Client: The target is the uncharacterized protein YqjX from Bacillus subtilis.

Target sequence: MNDHLKRGNLLWEGSRMFLPEHKQSLLERKRLKQKLQKPILDPDKLEEMNQTLCAAMEFAQDITVSCFQDGEIVCCTGKICRYEEFEKAVWIKGDEDQLYKLKLDQVLDIVL

Starting minibinder sequence: SKRRRLVKKIINFIRSLIRRIDAGEPPDSRAAFHVLQQFIRKAERNNMKRHIRILKRIIRVLRRGGSKRELEELLRELQQ

Predicted complex (target, then binder):
Amino acid sequence: MNDHLKRGNLLWEGSRMFLPEHKQSLLERKRLKQKLQKPILDPDKLEEMNQTLCAAMEFAQDITVSCFQDGEIVCCTGKICRYEEFEKAVWIKGDEDQLYKLKLDQVLDIVL
Amino acid sequence: SKRRRLVKKIINFIRSLIRRIDAGEPPDSRAAFHVLQQFIRKAERNNMKRHIRILKRIIRVLRRGGSKRELEELLRELQQ
Repeated sequence: MNDHLKRGNLLWEGSRMFLPEHKQSLLERKRLKQKLQKPILDPDKLEEMNQTLCAAMEFAQDITVSCFQDGEIVCCTGKICRYEEFEKAVWIKGDEDQLYKLKLDQVLDIVL
Repeated sequence: SKRRRLVKKIINFIRSLIRRIDAGEPPDSRAAFHVLQQFIRKAERNNMKRHIRILKRIIRVLRRGGSKRELEELLRELQQ
């Protein structure tokens, strides 16, 4: 993990999304036509989330990330294990070494 | 429980601060204060008054460049 790359807002530029298959995504396929509209985040919130992400990487802290995907809000908890600069994605390692790939442009909230 | 998990996270964080100070590699204070403020907000939501008081003392120690010994004392209080 490399937290010196997290000073700017590079984390929030667009990237490809690839989400590992998990129970949450399977349960609600019929909800696709009733998608929630993605909430708009203000710049102060984006900066706070960037600070939390960088601090979590520096101190190896668990975080809970909320994302807006396909009209739904999904959450995952774990440690940041990889940042993909060109795809603007972060990998979170959760319980039982489950890996979650999260696109930064879909992130709504990050909490310690 | 949420309280136990939060206390464990706080303890692990303070230990990491002490280890980095011991290694002569003190962490970025801005990032450390951000983590401590997040812990205080969580402790407030869980009505953990004793832990809030200890966290605020840790912030004061770090702001004035206080010693490793002071942090170790506060860590022991967290573990009680």

Consultant: Every structure and effect described here is a computed prediction, not a measurement.

Client: What is the expected effect of the binder mutations P27V/H34Y/V35M?

Consultant: They are expected to enhance binding slightly, and this candidate becomes the parent sequence. Met35 keeps valine's contacts with target Phe59 and Leu112 and also reaches Ala55 and Gln61. Tyr34 still lies against target Gln51 and Thr52, but its hydrogen bond to the backbone moves from Thr52 to Glu48. Val27 gives up proline's contact with target Phe59. No single mutation can take the credit.

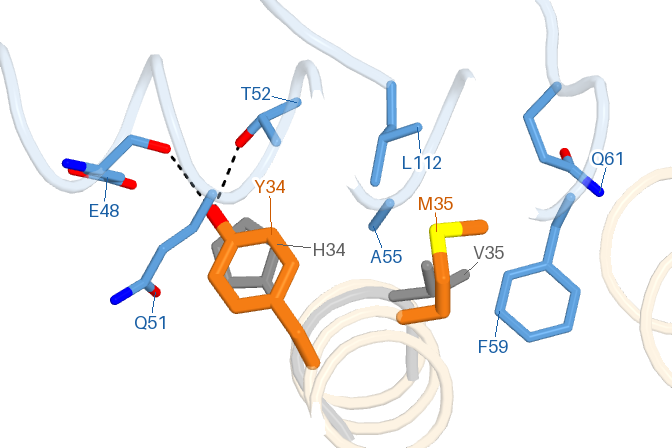
H34Y and V35M, with old side chains gray, new ones orange, and target residues including Glu48, Thr52, Phe59 and Leu112 blue. Here and below, any dashes link polar atoms that lie close in one sampled model; the text goes by what most predictions agree on, which may be fewer bonds.

Client: How does R20L compare with the parent sequence in affinity?

Consultant: It falls short in predicted affinity. Binder Arg20 forms a salt bridge with target Glu58, hydrogen-bonds to its backbone and rests against Phe59. Leucine keeps only the Phe59 contact, which suggests that a hydrophobic side chain cannot replace a positive partner for this acidic residue.

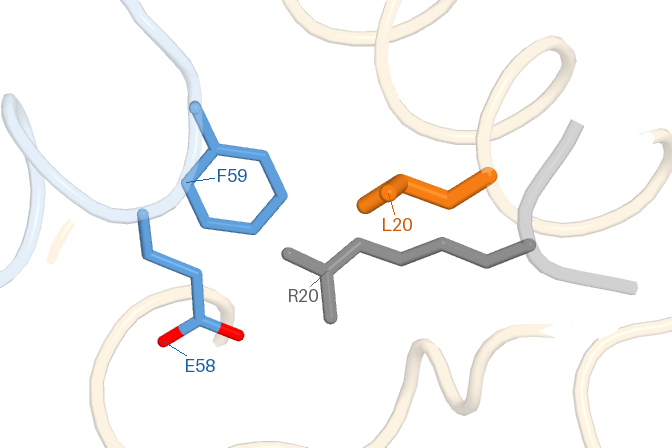
R20L beside target Glu58 and Phe59.

Client: Should M35F be avoided?

Consultant: Yes, predicted binding drops sharply. Binder Met35 fits among target Ala55, Phe59, Gln61 and Leu112, whereas the phenylalanine candidate cannot be placed reliably. A rigid ring may be too bulky for a space that accepts a flexible chain.

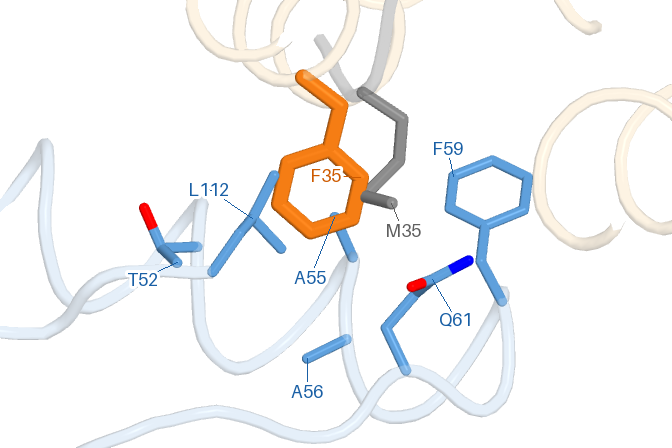
M35F among target residues including Ala55, Phe59, Gln61 and Leu112.

Client: What happens to binding with Y34H?

Consultant: Predicted binding increases, and the parent sequence now carries just P27V/V35M. The restored His34 hydrogen-bonds to target Gln51 and to both the side chain and backbone of Thr52. Tyrosine's bond to the target Glu48 backbone goes, while binder Gln38 gains a bond to Glu48. The smaller ring, with its two nitrogens, seems better matched to this polar stretch of helix.

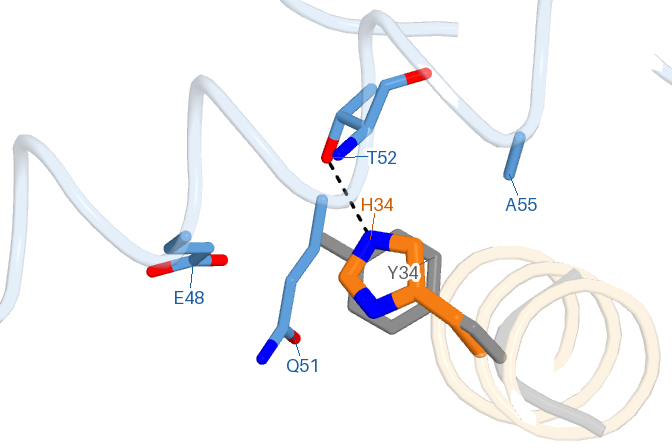
Y34H beside target Glu48, Gln51, Thr52 and Ala55.

Client: With F13R, does the binder hold the target more firmly?

Consultant: No, it is predicted to hold far less firmly. Phe13, on the binder's first helix, lies against target Phe59, and with arginine no dependable bound arrangement emerges. Replacing an aromatic partner with a charge probably disrupts this hydrophobic patch.

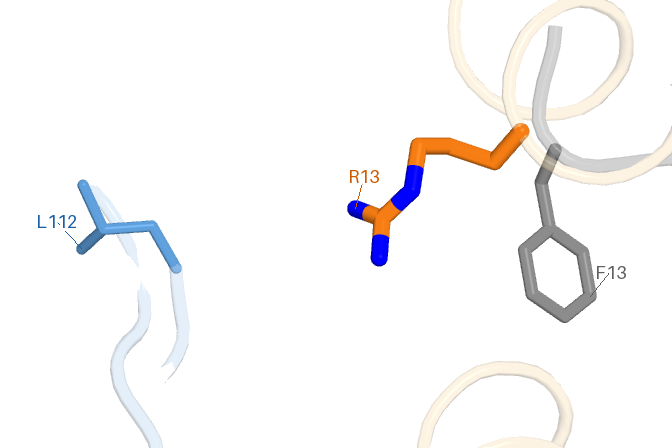
F13R with target Leu112, the old binder superimposed on the new pose.

Client: If M35F is made in the current parent sequence, does it lose grip?

Consultant: Yes, its modelled grip loosens greatly. Methionine's packing against target Ala55, Phe59, Gln61 and Leu112 again gives way to an uncertain placement. This happens with either tyrosine or histidine at binder position 34, pointing to the phenylalanine itself.

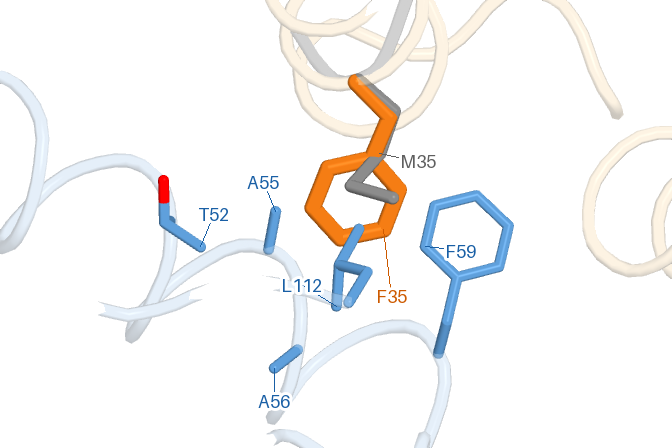
M35F near target Thr52, Ala55, Ala56, Phe59 and Leu112, with the old binder overlaid on the new pose.

Client: What effect is expected from F13V?

Consultant: It is expected to diminish binding. Val13 still touches target Phe59 and adds Gln61, but binder Arg20 stops packing against target Glu58 and Phe59 and sits near the like charge of target Arg7. New contacts from binder Pro26 to target Leu10 and Leu11 apparently do not compensate. Being hydrophobic seems insufficient at position 13, where the ring's size and shape probably matter too.

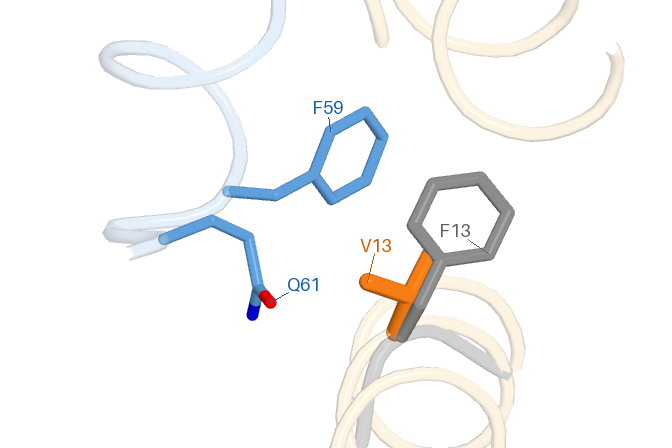
F13V beside target Phe59 and Gln61, with the old binder overlaid on the new pose.

Client: How does the R20H/S29K/R30H candidate compare with the parent sequence?

Consultant: Its predicted affinity is lower. His20 touches target Phe59 and hydrogen-bonds to Glu58, but arginine's salt bridge is gone. Lys29 loses serine's faint contact with target Glu58, and His30 only grazes target Leu5 and Gln51, where arginine has no lasting partner. The missing salt bridge is a plausible cause, as with R20L, though the three effects cannot be separated.

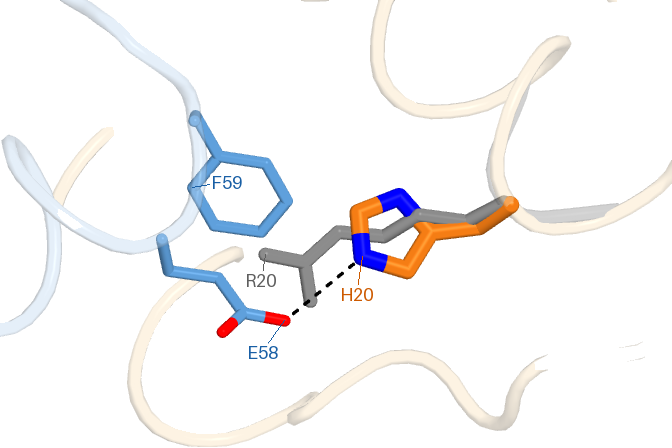
R20H beside target Glu58 and Phe59, with the old binder superimposed on the new pose.

Client: Is A31Y a mutation to avoid?

Consultant: Yes, computed binding drops steeply. Ala31, on the binder's second helix, sits directly against target Ala55, and the tyrosine candidate has no trustworthy docked position. Two facing alanines let helices approach closely, so there is probably no room for a large ring.

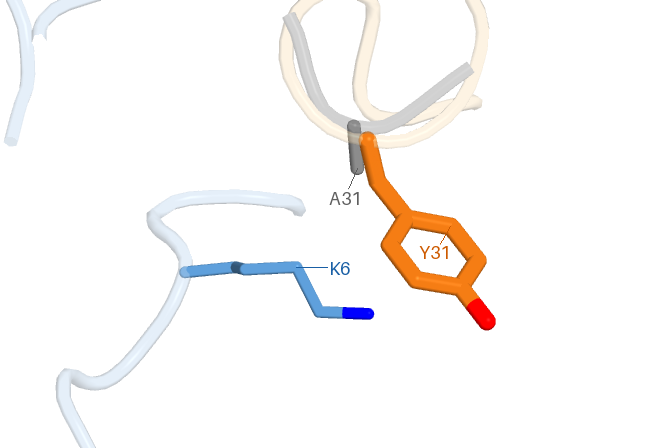
A31Y with target Lys6, the old binder overlaid on the new pose.

Client: What happens to binding if S16V is introduced?

Consultant: Predicted binding increases, and S16V joins the parent sequence. Binder Ser16 only brushes target Phe59, while valine packs against it, plausibly extending the hydrophobic surface around that ring. Binder Lys9 also gains a hydrogen bond to the backbone of target Asp62, while binder Arg20 loses its bond to the backbone of target Glu58.

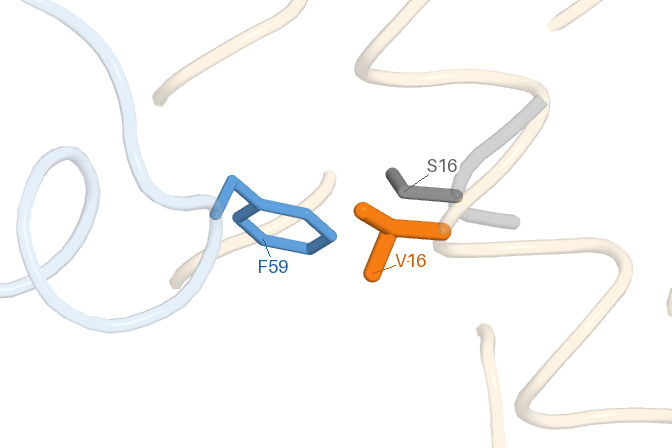
S16V beside target Phe59.

Client: Does K9L/F39Y/R41H give a firmer hold?

Consultant: No, the predicted hold is much weaker. Leu9 loses lysine's hydrogen bonds to target Gln61 and Asp62 and its contact with Leu112. His41 loses arginine's salt bridge to target Glu48. Tyr39 keeps phenylalanine's contact with target Leu112 and adds a hydrogen bond to Gln61, but binder Val16 and Arg20 both come away from target Phe59. Any of these changes may contribute.

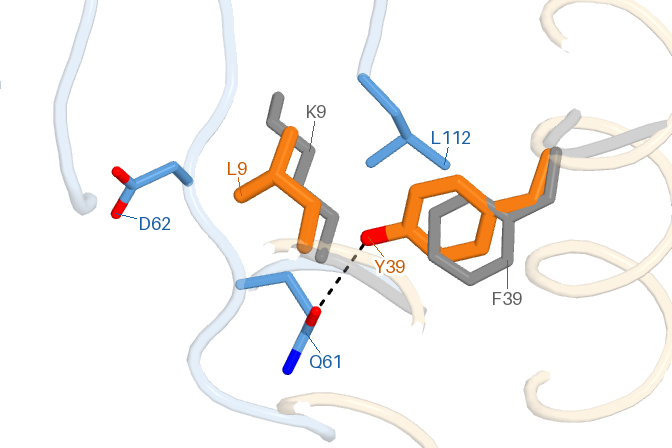
K9L and F39Y near target Gln61, Asp62 and Leu112, with the old binder overlaid on the new pose.

Client: Does the H34Q candidate lose grip on the target?

Consultant: Yes, its grip is predicted to loosen greatly. Binder His34 both packs against and hydrogen-bonds to target Gln51 and Thr52, whereas glutamine yields no reliable complex. Glutamine can form hydrogen bonds too, so the ring's shape and fixed geometry are probably important.

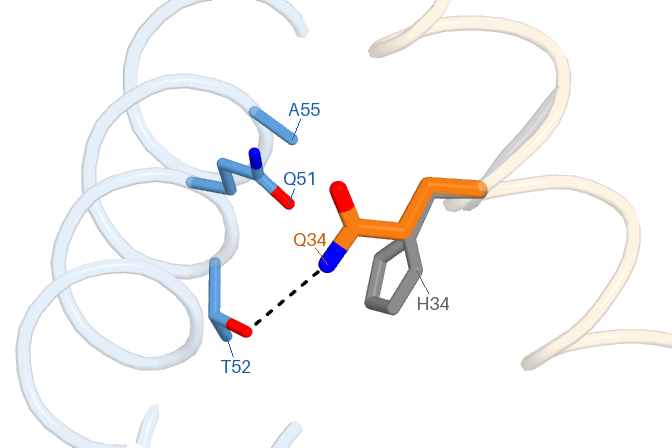
H34Q beside target Gln51, Thr52 and Ala55, with the old binder superimposed on the new pose.

Client: And what is the expected effect of H34N?

Consultant: It is expected to diminish binding severely. Asn34 merely skims target Gln51 and Ala55, losing histidine's bonds to Gln51 and Thr52. The salt bridge from binder Arg41 to target Glu48 also disappears, as does the contact of binder Phe39 with target Leu112. Asparagine may be too short, but given the glutamine result, reach alone is unlikely to be the whole explanation.

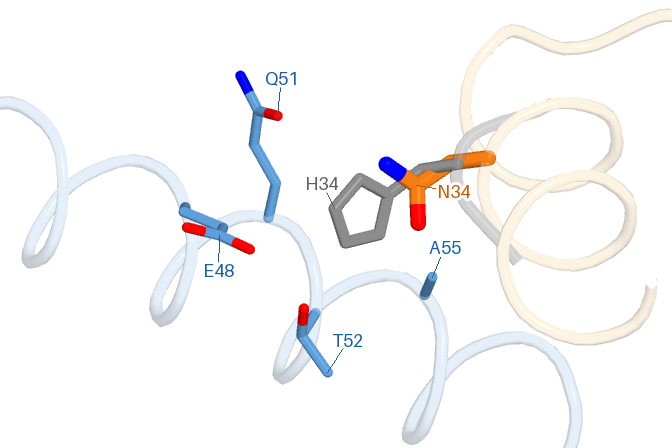
H34N beside target Glu48, Gln51, Thr52 and Ala55.

Client: How does M35V compare with the parent sequence?

Consultant: It outperforms it in predicted affinity, so the parent sequence returns to Val35 and carries S16V/P27V. Of methionine's target contacts, valine keeps only Leu112, while binder Ala31 gains Phe59 on the target. Binder Lys9 loses its bonds to target Gln61 and Asp62. The contacts do not readily explain the gain, although a preference for compact side chains would also fit the phenylalanine results.

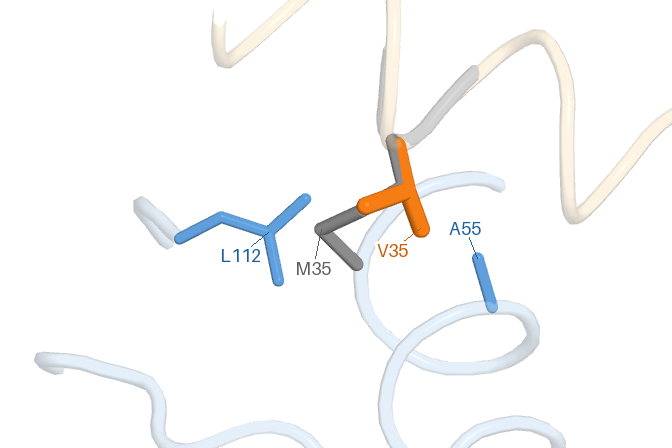
M35V beside target Ala55 and Leu112.

Client: Should S29I be avoided?

Consultant: Yes, modelled binding drops. Binder Ser29 lightly touches target Glu58 and Phe59, and isoleucine makes no lasting contact. Binder Lys9 and Asn12 gain hydrogen bonds, but binder Arg20 and Ala31 leave target Phe59, and binder Arg41 loses its salt bridge. The effect may be indirect, perhaps through a shift at the start of the second helix.

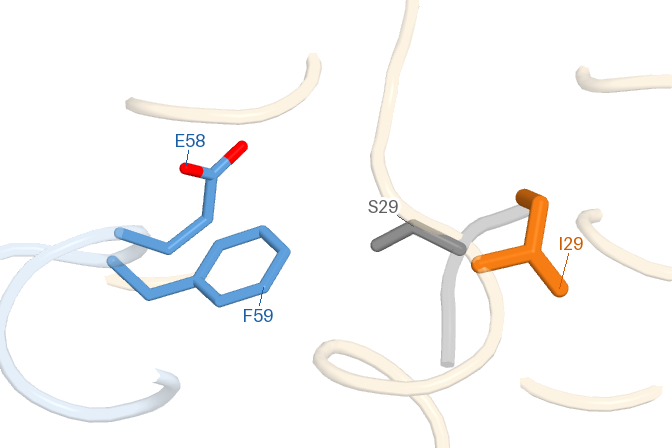
S29I near target Glu58 and Phe59.

Client: What happens to binding with R20K/Q38I/R63E?

Consultant: Predicted binding increases, and all three mutations enter the parent sequence. Lys20 preserves the salt bridge to target Glu58, though not arginine's contact with Phe59. Ile38 gives up glutamine's hydrogen bond to target Glu48 and offers Leu112 a more hydrophobic neighbour. Position 63, on the binder's third helix, has no stable target contact before or after. Binder Lys9 gains hydrogen bonds to target Gln61 and Asp62, and binder Asn12 to the backbone of target Phe59. Which mutation helps remains unresolved.

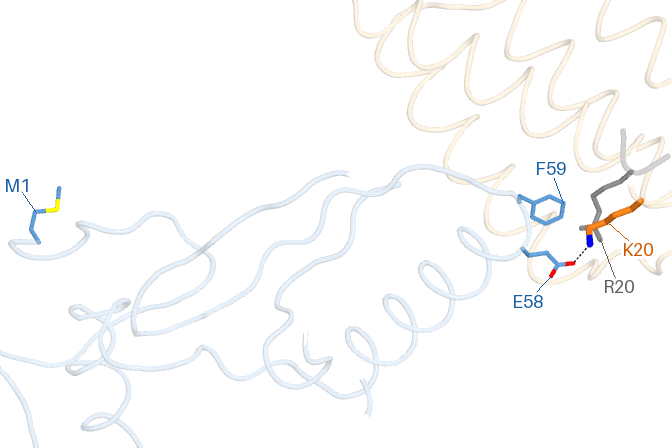
R20K with target Met1, Glu58 and Phe59.

Client: Which candidate is best overall?

Consultant: The one carrying S16V/R20K/P27V/Q38I/R63E. It is predicted to bind far better than the starting design, with a confidently modelled interface.

Final sequence: SKRRRLVKKIINFIRVLIRKIDAGEPVDSRAAFHVLQIFIRKAERNNMKRHIRILKRIIRVLERGGSKRELEELLRELQQ

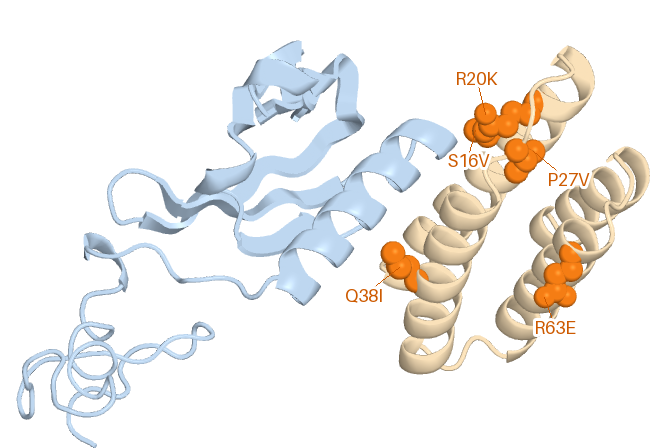
The whole final complex, with the target pale blue, the binder pale orange and side chains that differ from the start as orange spheres.

Client: What does this target want from a binder?

Consultant: The predictions favor a close hydrophobic fit around target Phe59, supplied by binder Phe13, Val16, Leu17, Ala31 and Ala32. Position 13 does best with its aromatic ring, and position 16 prefers valine to serine. Facing target Ala55, they favor compact side chains, alanine at 31 and valine at 35. Binder Val35, Ile38 and Phe39 together cover target Leu112.

Around that core, they favor histidine at binder position 34 against target Gln51 and Thr52, and a positive residue at 20 for target Glu58. Binder Lys9, Asn12 and Lys42 add hydrogen bonds to the target's backbone, though none is tested alone. In the binder, the predictions argue against large rings at 31 or 35, arginine or valine at 13, glutamine, asparagine or tyrosine at 34, isoleucine at 29, and losing the charge at 20.